# Mutating a minibinder against a TetR/AcrR family regulator

The target is a TetR/AcrR family transcriptional regulator from Streptomycetaceae. The site combines helices and neighboring loops, presenting hydrophobic side chains, acidic groups and exposed backbone to a 65-residue helical minibinder.

Target sequence: MARQERATRTRAAILEAAASVFAERGYEAATIADILARADVTKGALYFHFSSKEDLARGVLAYAVTTEGVPEQPSKLQEVVDVSMVLAHRLPREAMLRAASRLAADQSSRELFGAPYSEWTDLVASLLSQAKAQGELLPHVLPDETAAILVGAFTGLSLTSQESADISCLEHQVGLMYDHMLPAIAVPGILGRLDTRPGRGARVTAQAAEDDGPDQADDVDDMAEEPLASGTPATTAAAGA

Starting binder: SKRLRIIQLLNKVKYMGNGVELSDDEVAFLLKFDPDKKERYKKAKKSKNPSKDLADLIREILKKV

Structure prediction before any mutation:
């Protein structure tokens, strides 16, 4: 057990170092030598866990789609906002997410590995379908195409915000994105209750860390979930959260 | 939620390639939603392209959830 845990920590450290190098230099310019130096491990230790630079890049991309730090919400639209806002908070702060974003965006690495955009779109579409079933969306809103638009808009903002020295730029821009888009997506009773303020991602992340007791994530959803067949405005129930 | 976790596992399988290794807990989680897929999981893990075959299996499980 101790040997297995040490090997797991070593693998994670190597992957984190690779992510740091990929985020700084891109895939093509990154070298195994750079990664070894950053991880402070031997070549033998690295190759015990990863067969190549390609294998390291695949390891980074394998963890690119995440809702870590995002609790379930009574409003599924608020959950969509929260996924985006938590990602916007974490992305500039975490080498693994920065690296995955760069590997997906750079043409050469995207051609080699693809990008996780379809999985992100499926994730957002799943939440939007639940929002629709709960009567939160305007009648014309189709979850799949709306998810694709939101993922595309987030991706564009993540690229353009890198020009700013302000680490919070992406969070602000994503809030503005939702301020422009949600009036065309949300029914009025839901729209008025959504929190799109830039600090939302940080607050949600901090709350999730404090509430991170043993394995509560998989049960909270079932307590409040029902198919709201009517979709009529029964709008005030969740204040006690 | 359960759907979001399944999508995360789909992304993991897509990228890990022929070396893909889901933990026993991850496998148990997936098969909880479609126990009939157990034999197909075993075949996919040993196939020529485990990444693709596991991804296809997980997509089918996702449709049921």
């Amino acid at each position: 057990m101790a040997r297995q845990e040490r090997a797991t920590r070593t693998r994670a450290a190597i992957l984190e170092a690779a992510a740091s190098v990929f985020a700084e230099r891109g895939y093509e310019a990154a070298t195994i030598a750079d990664i070894l130096a950053r991880a402070d491990v031997t070549k033998g230790a690295l190759y015990f866990h990863f067969s190549s630079k390609e294998d390291l890049a695949r390891g980074v991309l394998a963890y690119a789609v995440t809702t870590e730090g995002v609790p379930e919400q009574p409003s599924k639209l608020q959950e969509v906002v929260d996924v985006s806002m938590v990602l916007a908070h974490r992305l500039p702060r975490e080498a693994m997410l920065r690296a995955a974003s760069r590997l997906a965006a750079d043409q050469s690495s995207r051609e080699l590995f693809g990008a996780p955009y379809s999985e992100w779109t499926d994730l957002v579409a799943s939440l939007l379908s639940q929002a629709k079933a709960q009567g939160e969306l305007l009648p014309h809103v189709l979850p799949d195409e709306t998810a694709a638009i939101l993922v595309g808009a987030f991706t564009g903002l993540s690229l353009t915000s890198q020009e700013s020295a302000d680490i919070s730029c992406l969070e602000h821009q994503v809030g503005l994105m939702y301020d422009h888009m949600l009036p065309a997506i949300a029914v009025p009773g839901i729209l008025g209750r959504l929190d799109t303020r830039p600090g939302r991602g940080a607050r949600v992340t901090a709350q999730a860390a404090e509430d991170d007791g043993p394995d509560q994530a998989d049960d909270v959803d079932d307590m409040a979930e029902e198919p709201l067949a009517s979709g009529t405005p029964a709008t005030t129930a969740a204040a006690g959260a | 939620s359960k759907r979001l976790r399944i999508i995360q596992l789909l992304n993991k399988v897509k990228y890990m390639g022929n070396g893909v290794e889901l933990s026993d807990d991850e496998v148990a989680f997936l098969l909880k939603f479609d126990p009939d897929k157990k034999e197909r999981y075993k075949k996919a893990k040993k196939s020529k392209n485990p990444s693709k075959d596991l991804a296809d299996l997980i997509r089918e499980i996702l449709k049921k959830v």

All structures, and all judgments of whether a mutation helps, harms or preserves binding, are computed rather than measured. Each variant is built on and compared with the template, the best design so far.

## L57I

L57I, in binder helix 4, leaves the prediction essentially unchanged, so the template stays. The binder moves, but neither leucine nor its isomer keeps a contact with the target. The two similar hydrophobic side chains probably serve the fold equally well.

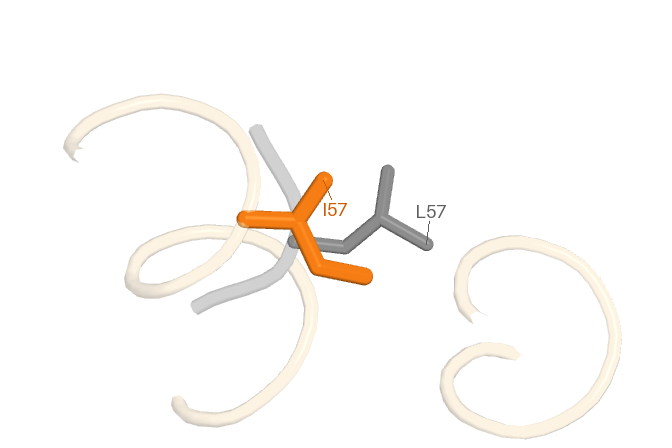
L57I, with no target residue near enough to draw; close-ups show the old side chain in gray, the new in orange and target residues in blue. Each close-up shows one of several predicted models, with close polar atoms joined by dashes; the text follows the consensus of the predictions, so the two can differ.

## Y15N

Y15N, in helix 1, brings a large predicted loss. The tyrosine lies against target L61, A62, F113, A115 and P116 and hydrogen-bonds to the A115 backbone. With asparagine, the binder cannot be placed reliably. A small polar side chain presumably cannot cover this largely nonpolar patch.

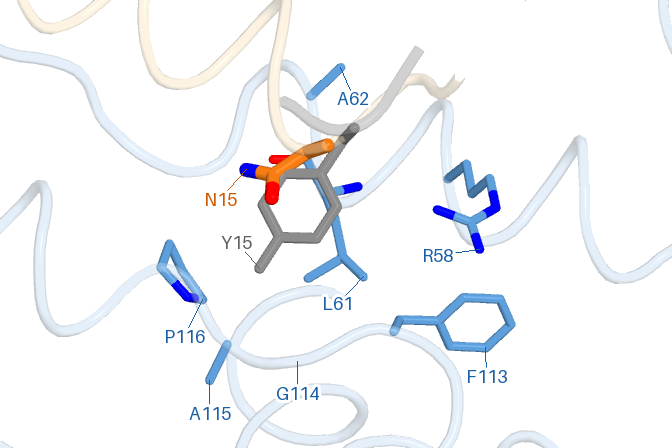
Y15N laid onto the template's pose, with target L61, A62, F113, A115 and P116.

## K14T

Next door, K14T comes out far behind in the prediction. The lysine forms a salt bridge with target E119 and a hydrogen bond to the backbone of target A115. Threonine has neither its reach nor its charge, which may be why no dependable binding arrangement emerges.

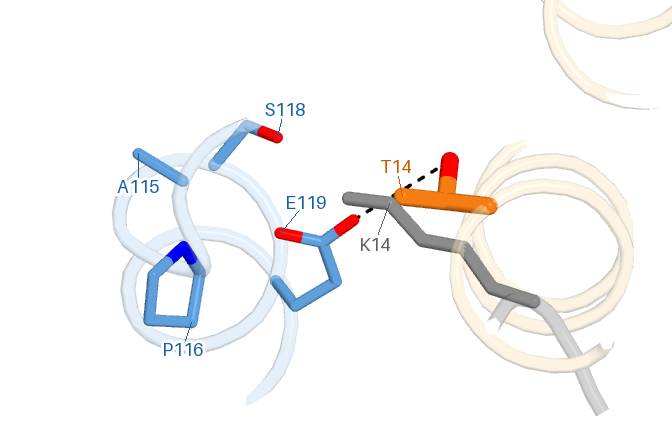
K14T beside target A115, P116, S118 and E119.

## Y15F

Y15F is predicted to bind far better and becomes the template. Removing the hydroxyl ends the hydrogen bond to target A115, and contact with F113 also goes. Yet the ring still meets target L61, A62, A115 and P116, and the residue's backbone now hydrogen-bonds to target R58.

The binder resettles, bringing its K2 backbone to target E72 and its R3 against target L127, though also near the like-charged K76. Binder I7 and N11 release target D122 and A62, respectively. Read alongside Y15N, this suggests that the ring matters, while the hydroxyl may hold the helix in a less favorable position.

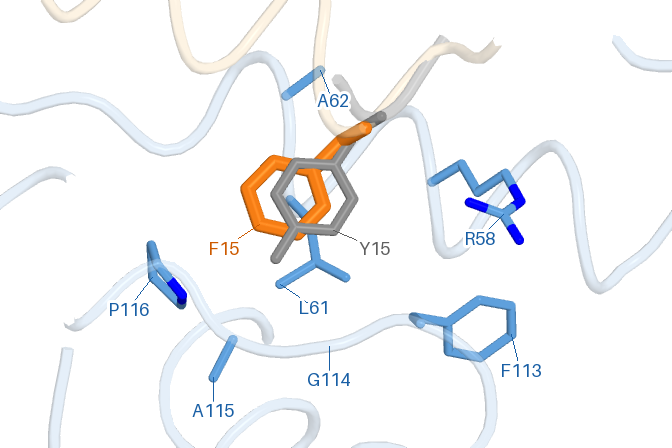
Y15F among target R58, L61, A62, F113, A115 and P116.

## I7F

I7F, midway along helix 1, gives a predicted gain and is carried forward. Isoleucine touches target E119 and L123; phenylalanine keeps these and reaches V65 and W120. The larger ring appears to fill this mostly hydrophobic space more completely. Binder R59 also settles against target D122.

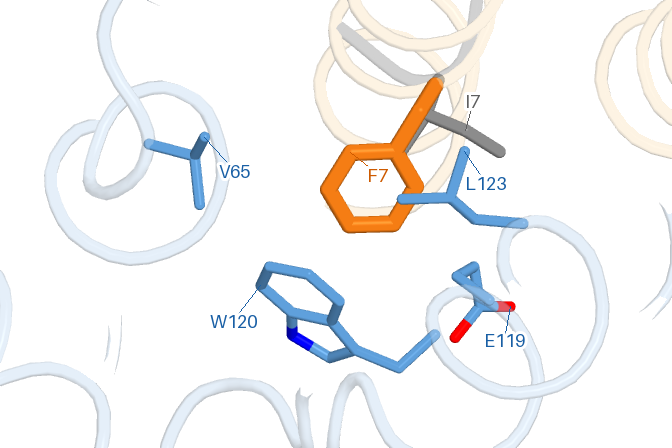
I7F with target V65, E119, W120 and L123.

## M16Q/A55F

M16Q/A55F, in helices 1 and 4, is far inferior by the score. Methionine rests on target A62, whereas glutamine only grazes target R11, A62 and Y63. Binder A55 has no lasting partner, but F55 leans on target E119, as N11 now does. Binder R59 loses its salt bridge to E119, and binder R3 leaves target Q130.

Crowding an acidic group with a ring could be costly, as could weakening the nonpolar contact at A62. This variant cannot separate the effects.

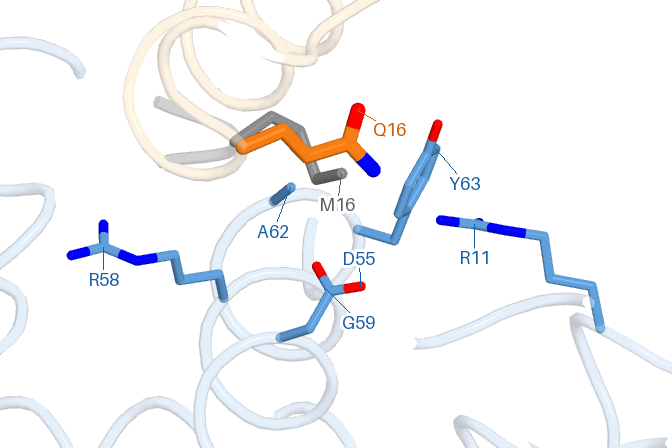
M16Q near target R11, R58, A62 and Y63.

## M16Q/K45L

M16Q/K45L is predicted to bind worse. Glutamine again replaces methionine's packing with glancing contact, here at target R58 and A62. Position 45, in helix 3, stays out of the interface, while binder K12 parts from target Y63 as the binder moves. The shared M16Q is a plausible liability in both variants, but it is never tested alone.

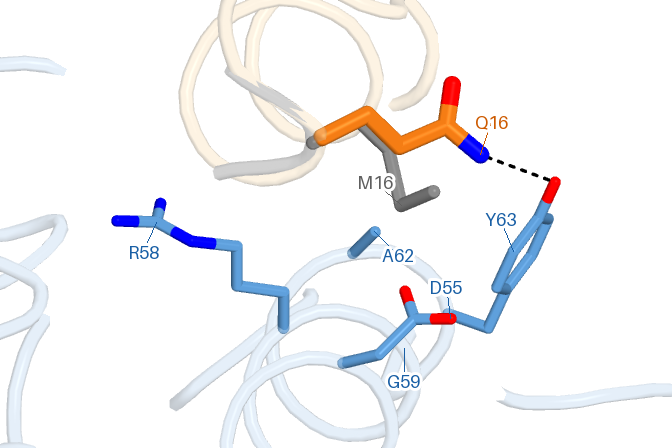
M16Q near target D55, R58, G59, A62 and Y63.

## L4Y/N11L

L4Y/N11L, both in helix 1, comes out ahead in the prediction and joins I7F and Y15F in the template. Where L4 meets only target L123, tyrosine also spans G69, V70 and V83. N11 merely skims target L61, A62, P116 and E119, whereas leucine sits against V65 and E119.

In the adjusted pose, binder S1 hydrogen-bonds to target E79 and pairs backbone to backbone with target V70. Fuller nonpolar packing and an anchored N-terminus could explain the gain, though neither mutation can be credited separately.

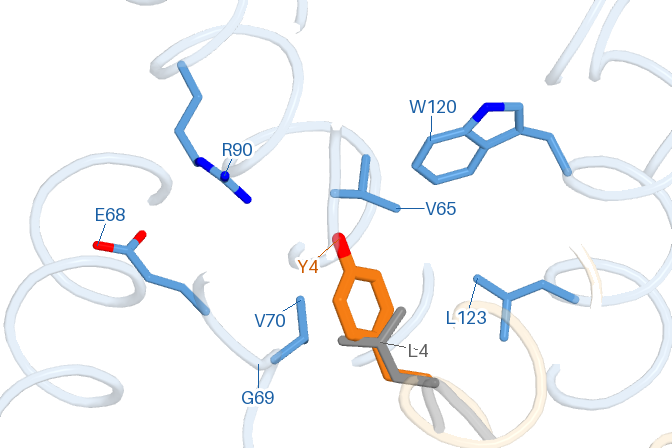
L4Y with target V65, G69, V70, W120 and L123.

## E26I/V27Q

E26I/V27Q, in helix 2, produces a large predicted loss. Neither position engages the target steadily before or after. Even so, binder S1 detaches from target V70, E72 and E79, while binder R3 and L62 reach target L123. Swapping polar and nonpolar character may disturb how the binder's own helices fit together.

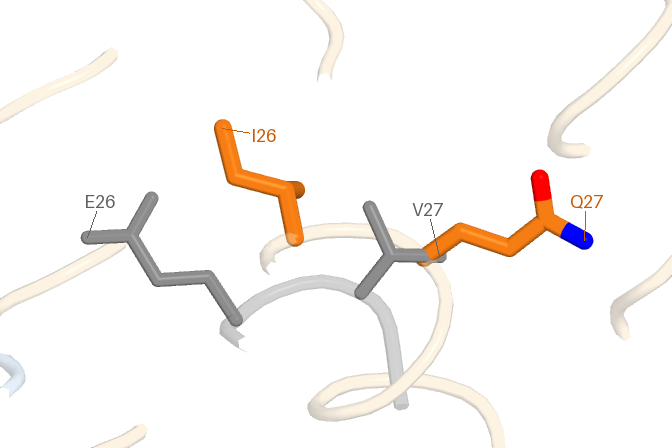
E26I/V27Q, with the old binder laid onto the new pose and no target residue close enough to draw.

## D24I

D24I, also in helix 2, is inferior by the score. Neither side chain holds on to the target, so the effect seems indirect. Binder Y4 picks up target E68, but the hydrogen bonds linking binder S1 and K2 to target V70, E79 and E72 disappear as the binder repositions.

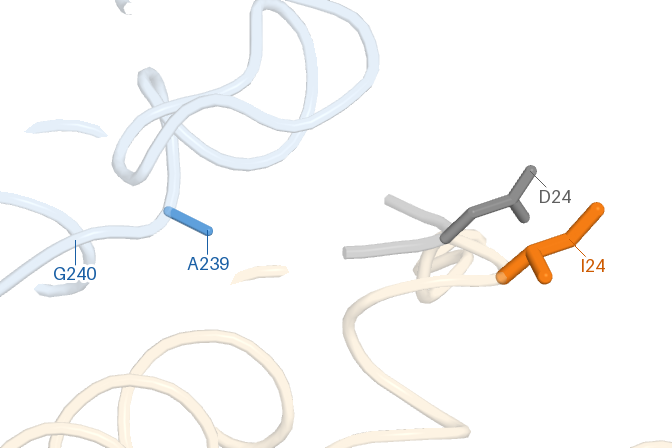
D24I with target A239 and G240.

## Q8A/L9H

Q8A/L9H, in helix 1, falls far behind in the prediction, and the binder's placement becomes uncertain. Q8 lies against target V65 and hydrogen-bonds to the backbone of V65 and E68, which alanine's methyl group cannot do. L9 has no regular target partner but may support the fold, so either mutation could contribute.

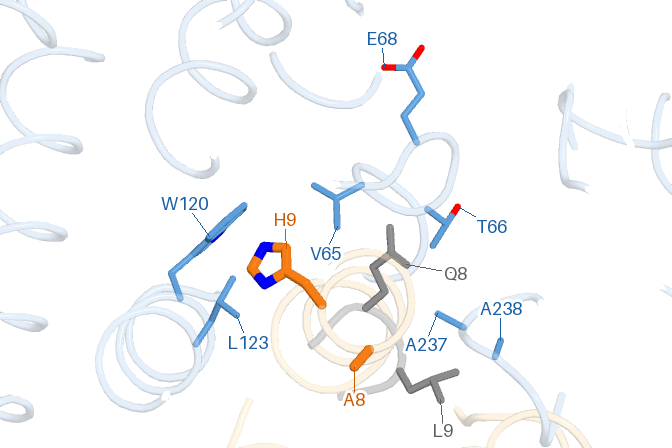
Q8A/L9H laid onto the template's pose, with target V65, T66, E68, W120 and L123.

## R3N/L9G

R3N/L9G, in the same helix, is predicted to bind much worse. Arginine hydrogen-bonds to target S126 and stretches along S126, L127 and Q130; the shorter asparagine retains none of this. Position 9 remains outside the interface, but glycine tends to loosen helices, so the cause may be shared. Binder S1, K12 and F15 also slip from target E72, Y63 and A115, respectively.

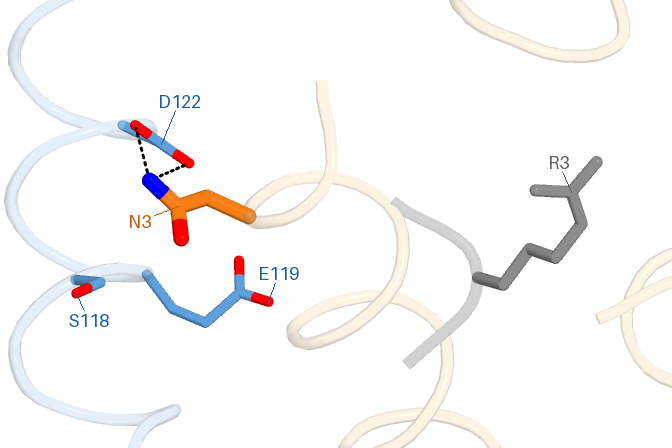
R3N with the old binder laid onto the new pose, near target S118, E119 and D122.

## L10S

A large predicted loss follows L10S in helix 1. Leucine presses against target E119, which serine scarcely reaches. Binder R3 and Y4 find new contacts, but S1 and K2 lose their hydrogen bonds to the target. Leucine's bulk and preference for helices may help keep helix 1 seated.

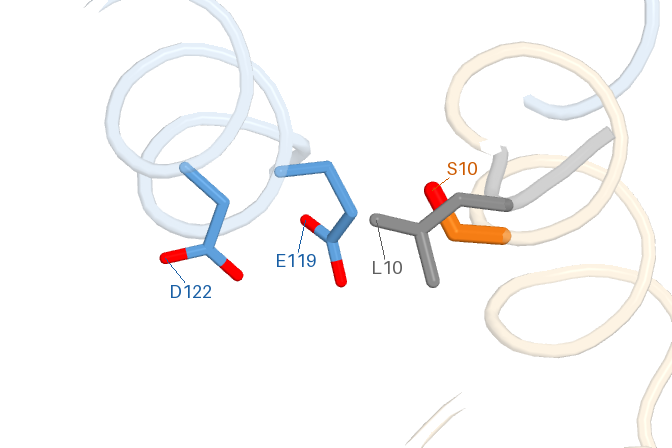
L10S beside target E119 and D122.

## R5W

R5W, early in helix 1, is far inferior by the score. Arginine has no persistent target contact, while tryptophan meets target M223, outside the site in the C-terminal tail. Binder R3 gains a salt bridge to target E79, but the S1 and K2 hydrogen bonds break. The bulky ring may favor a poorer orientation despite these added contacts.

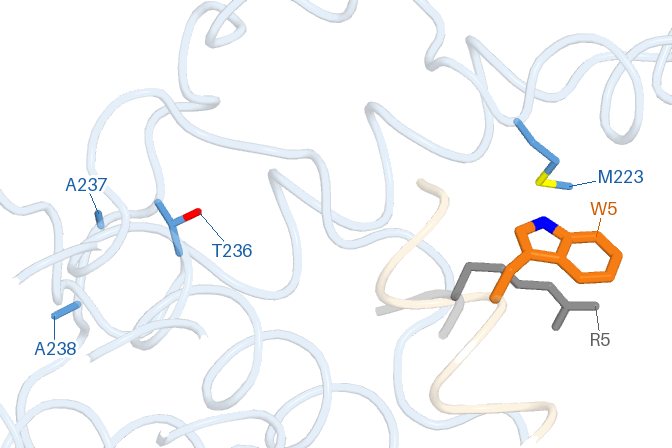
R5W with target M223, T236, A237 and A238.

## L22N

L22N, in a binder loop, comes out behind in the prediction. Neither residue has a stable target contact. Binder R3 gains target L123 and Q130, while S1 and K2 again give up their hydrogen bonds. Local contacts do not explain this; perhaps leucine helps organize the loop.

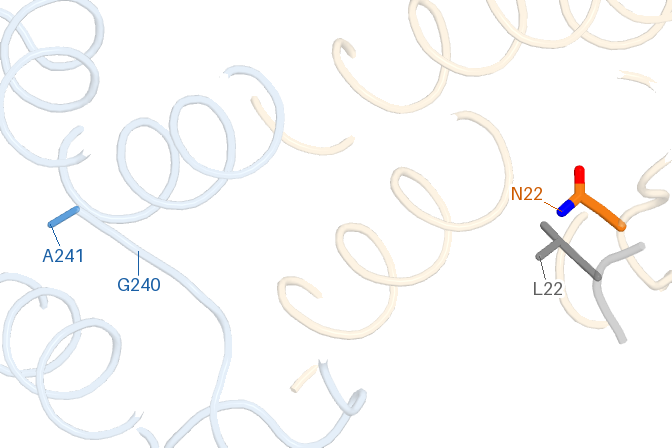
L22N with target G240 and A241.

## K12Y

K12Y, in helix 1, is about level by the score and is not adopted. Although the binder moves, both side chains lie against target Y63. Either lysine's carbon chain or an aromatic ring seems adequate there.

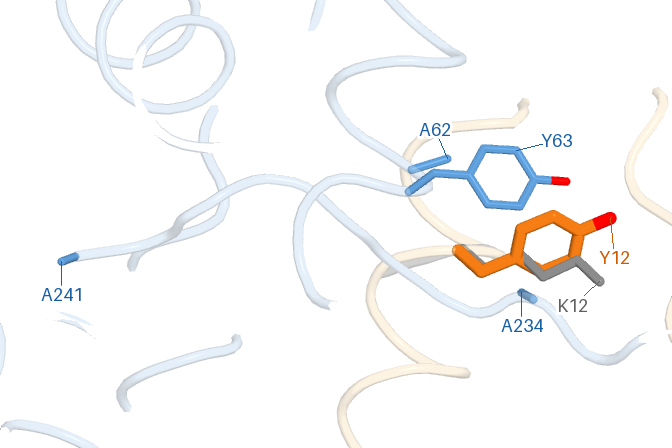
K12Y with target A62, Y63, A234 and A241.

## The resulting design

The best design carries L4Y/I7F/N11L/Y15F. It is predicted to bind far better than the starting binder, and its interface is modelled with confidence.

Final binder: SKRYRIFQLLLKVKFMGNGVELSDDEVAFLLKFDPDKKERYKKAKKSKNPSKDLADLIREILKKV

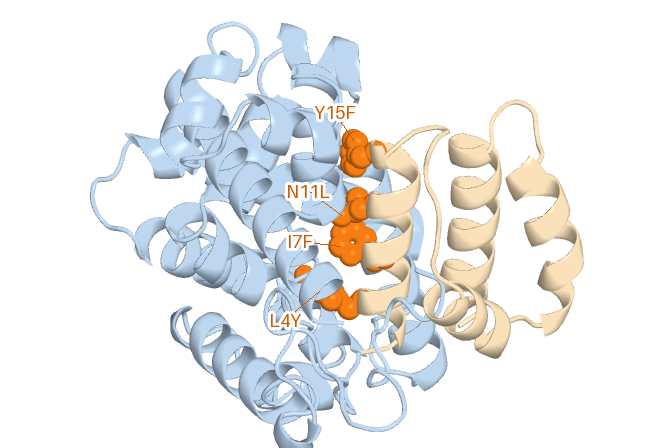
The final complex, with the target pale blue, the binder pale orange and side chains that differ from the start as orange spheres.

## What this target wants from a binder

The predictions favor an interface carried by binder helix 1, with large hydrophobic side chains along its contact face. Phenylalanine suits position 15, against target L61, A62 and P116, and position 7, against target V65, W120 and L123. Tyrosine at 4 and leucine at 11 are favored as a pair.

Around that face, the preferred model uses long polar side chains: binder K14 and R59 at acidic target E119, binder Q8 at the target's loop backbone, and binder R3 at target S126. It keeps nonpolar L10 and M16 and ties the binder's N-terminus to target V70, E72 and E79. Binder position 12 accepts lysine or tyrosine, and 57 leucine or isoleucine.

The predictions argue against small polar residues at binder positions 10, 14 and 15, the tyrosine hydroxyl at 15, and tryptophan at 5. They also favor conserving binder L22 and the start of helix 2, where mutations without steady target contacts still accompany release of the N-terminus and weaker predicted binding.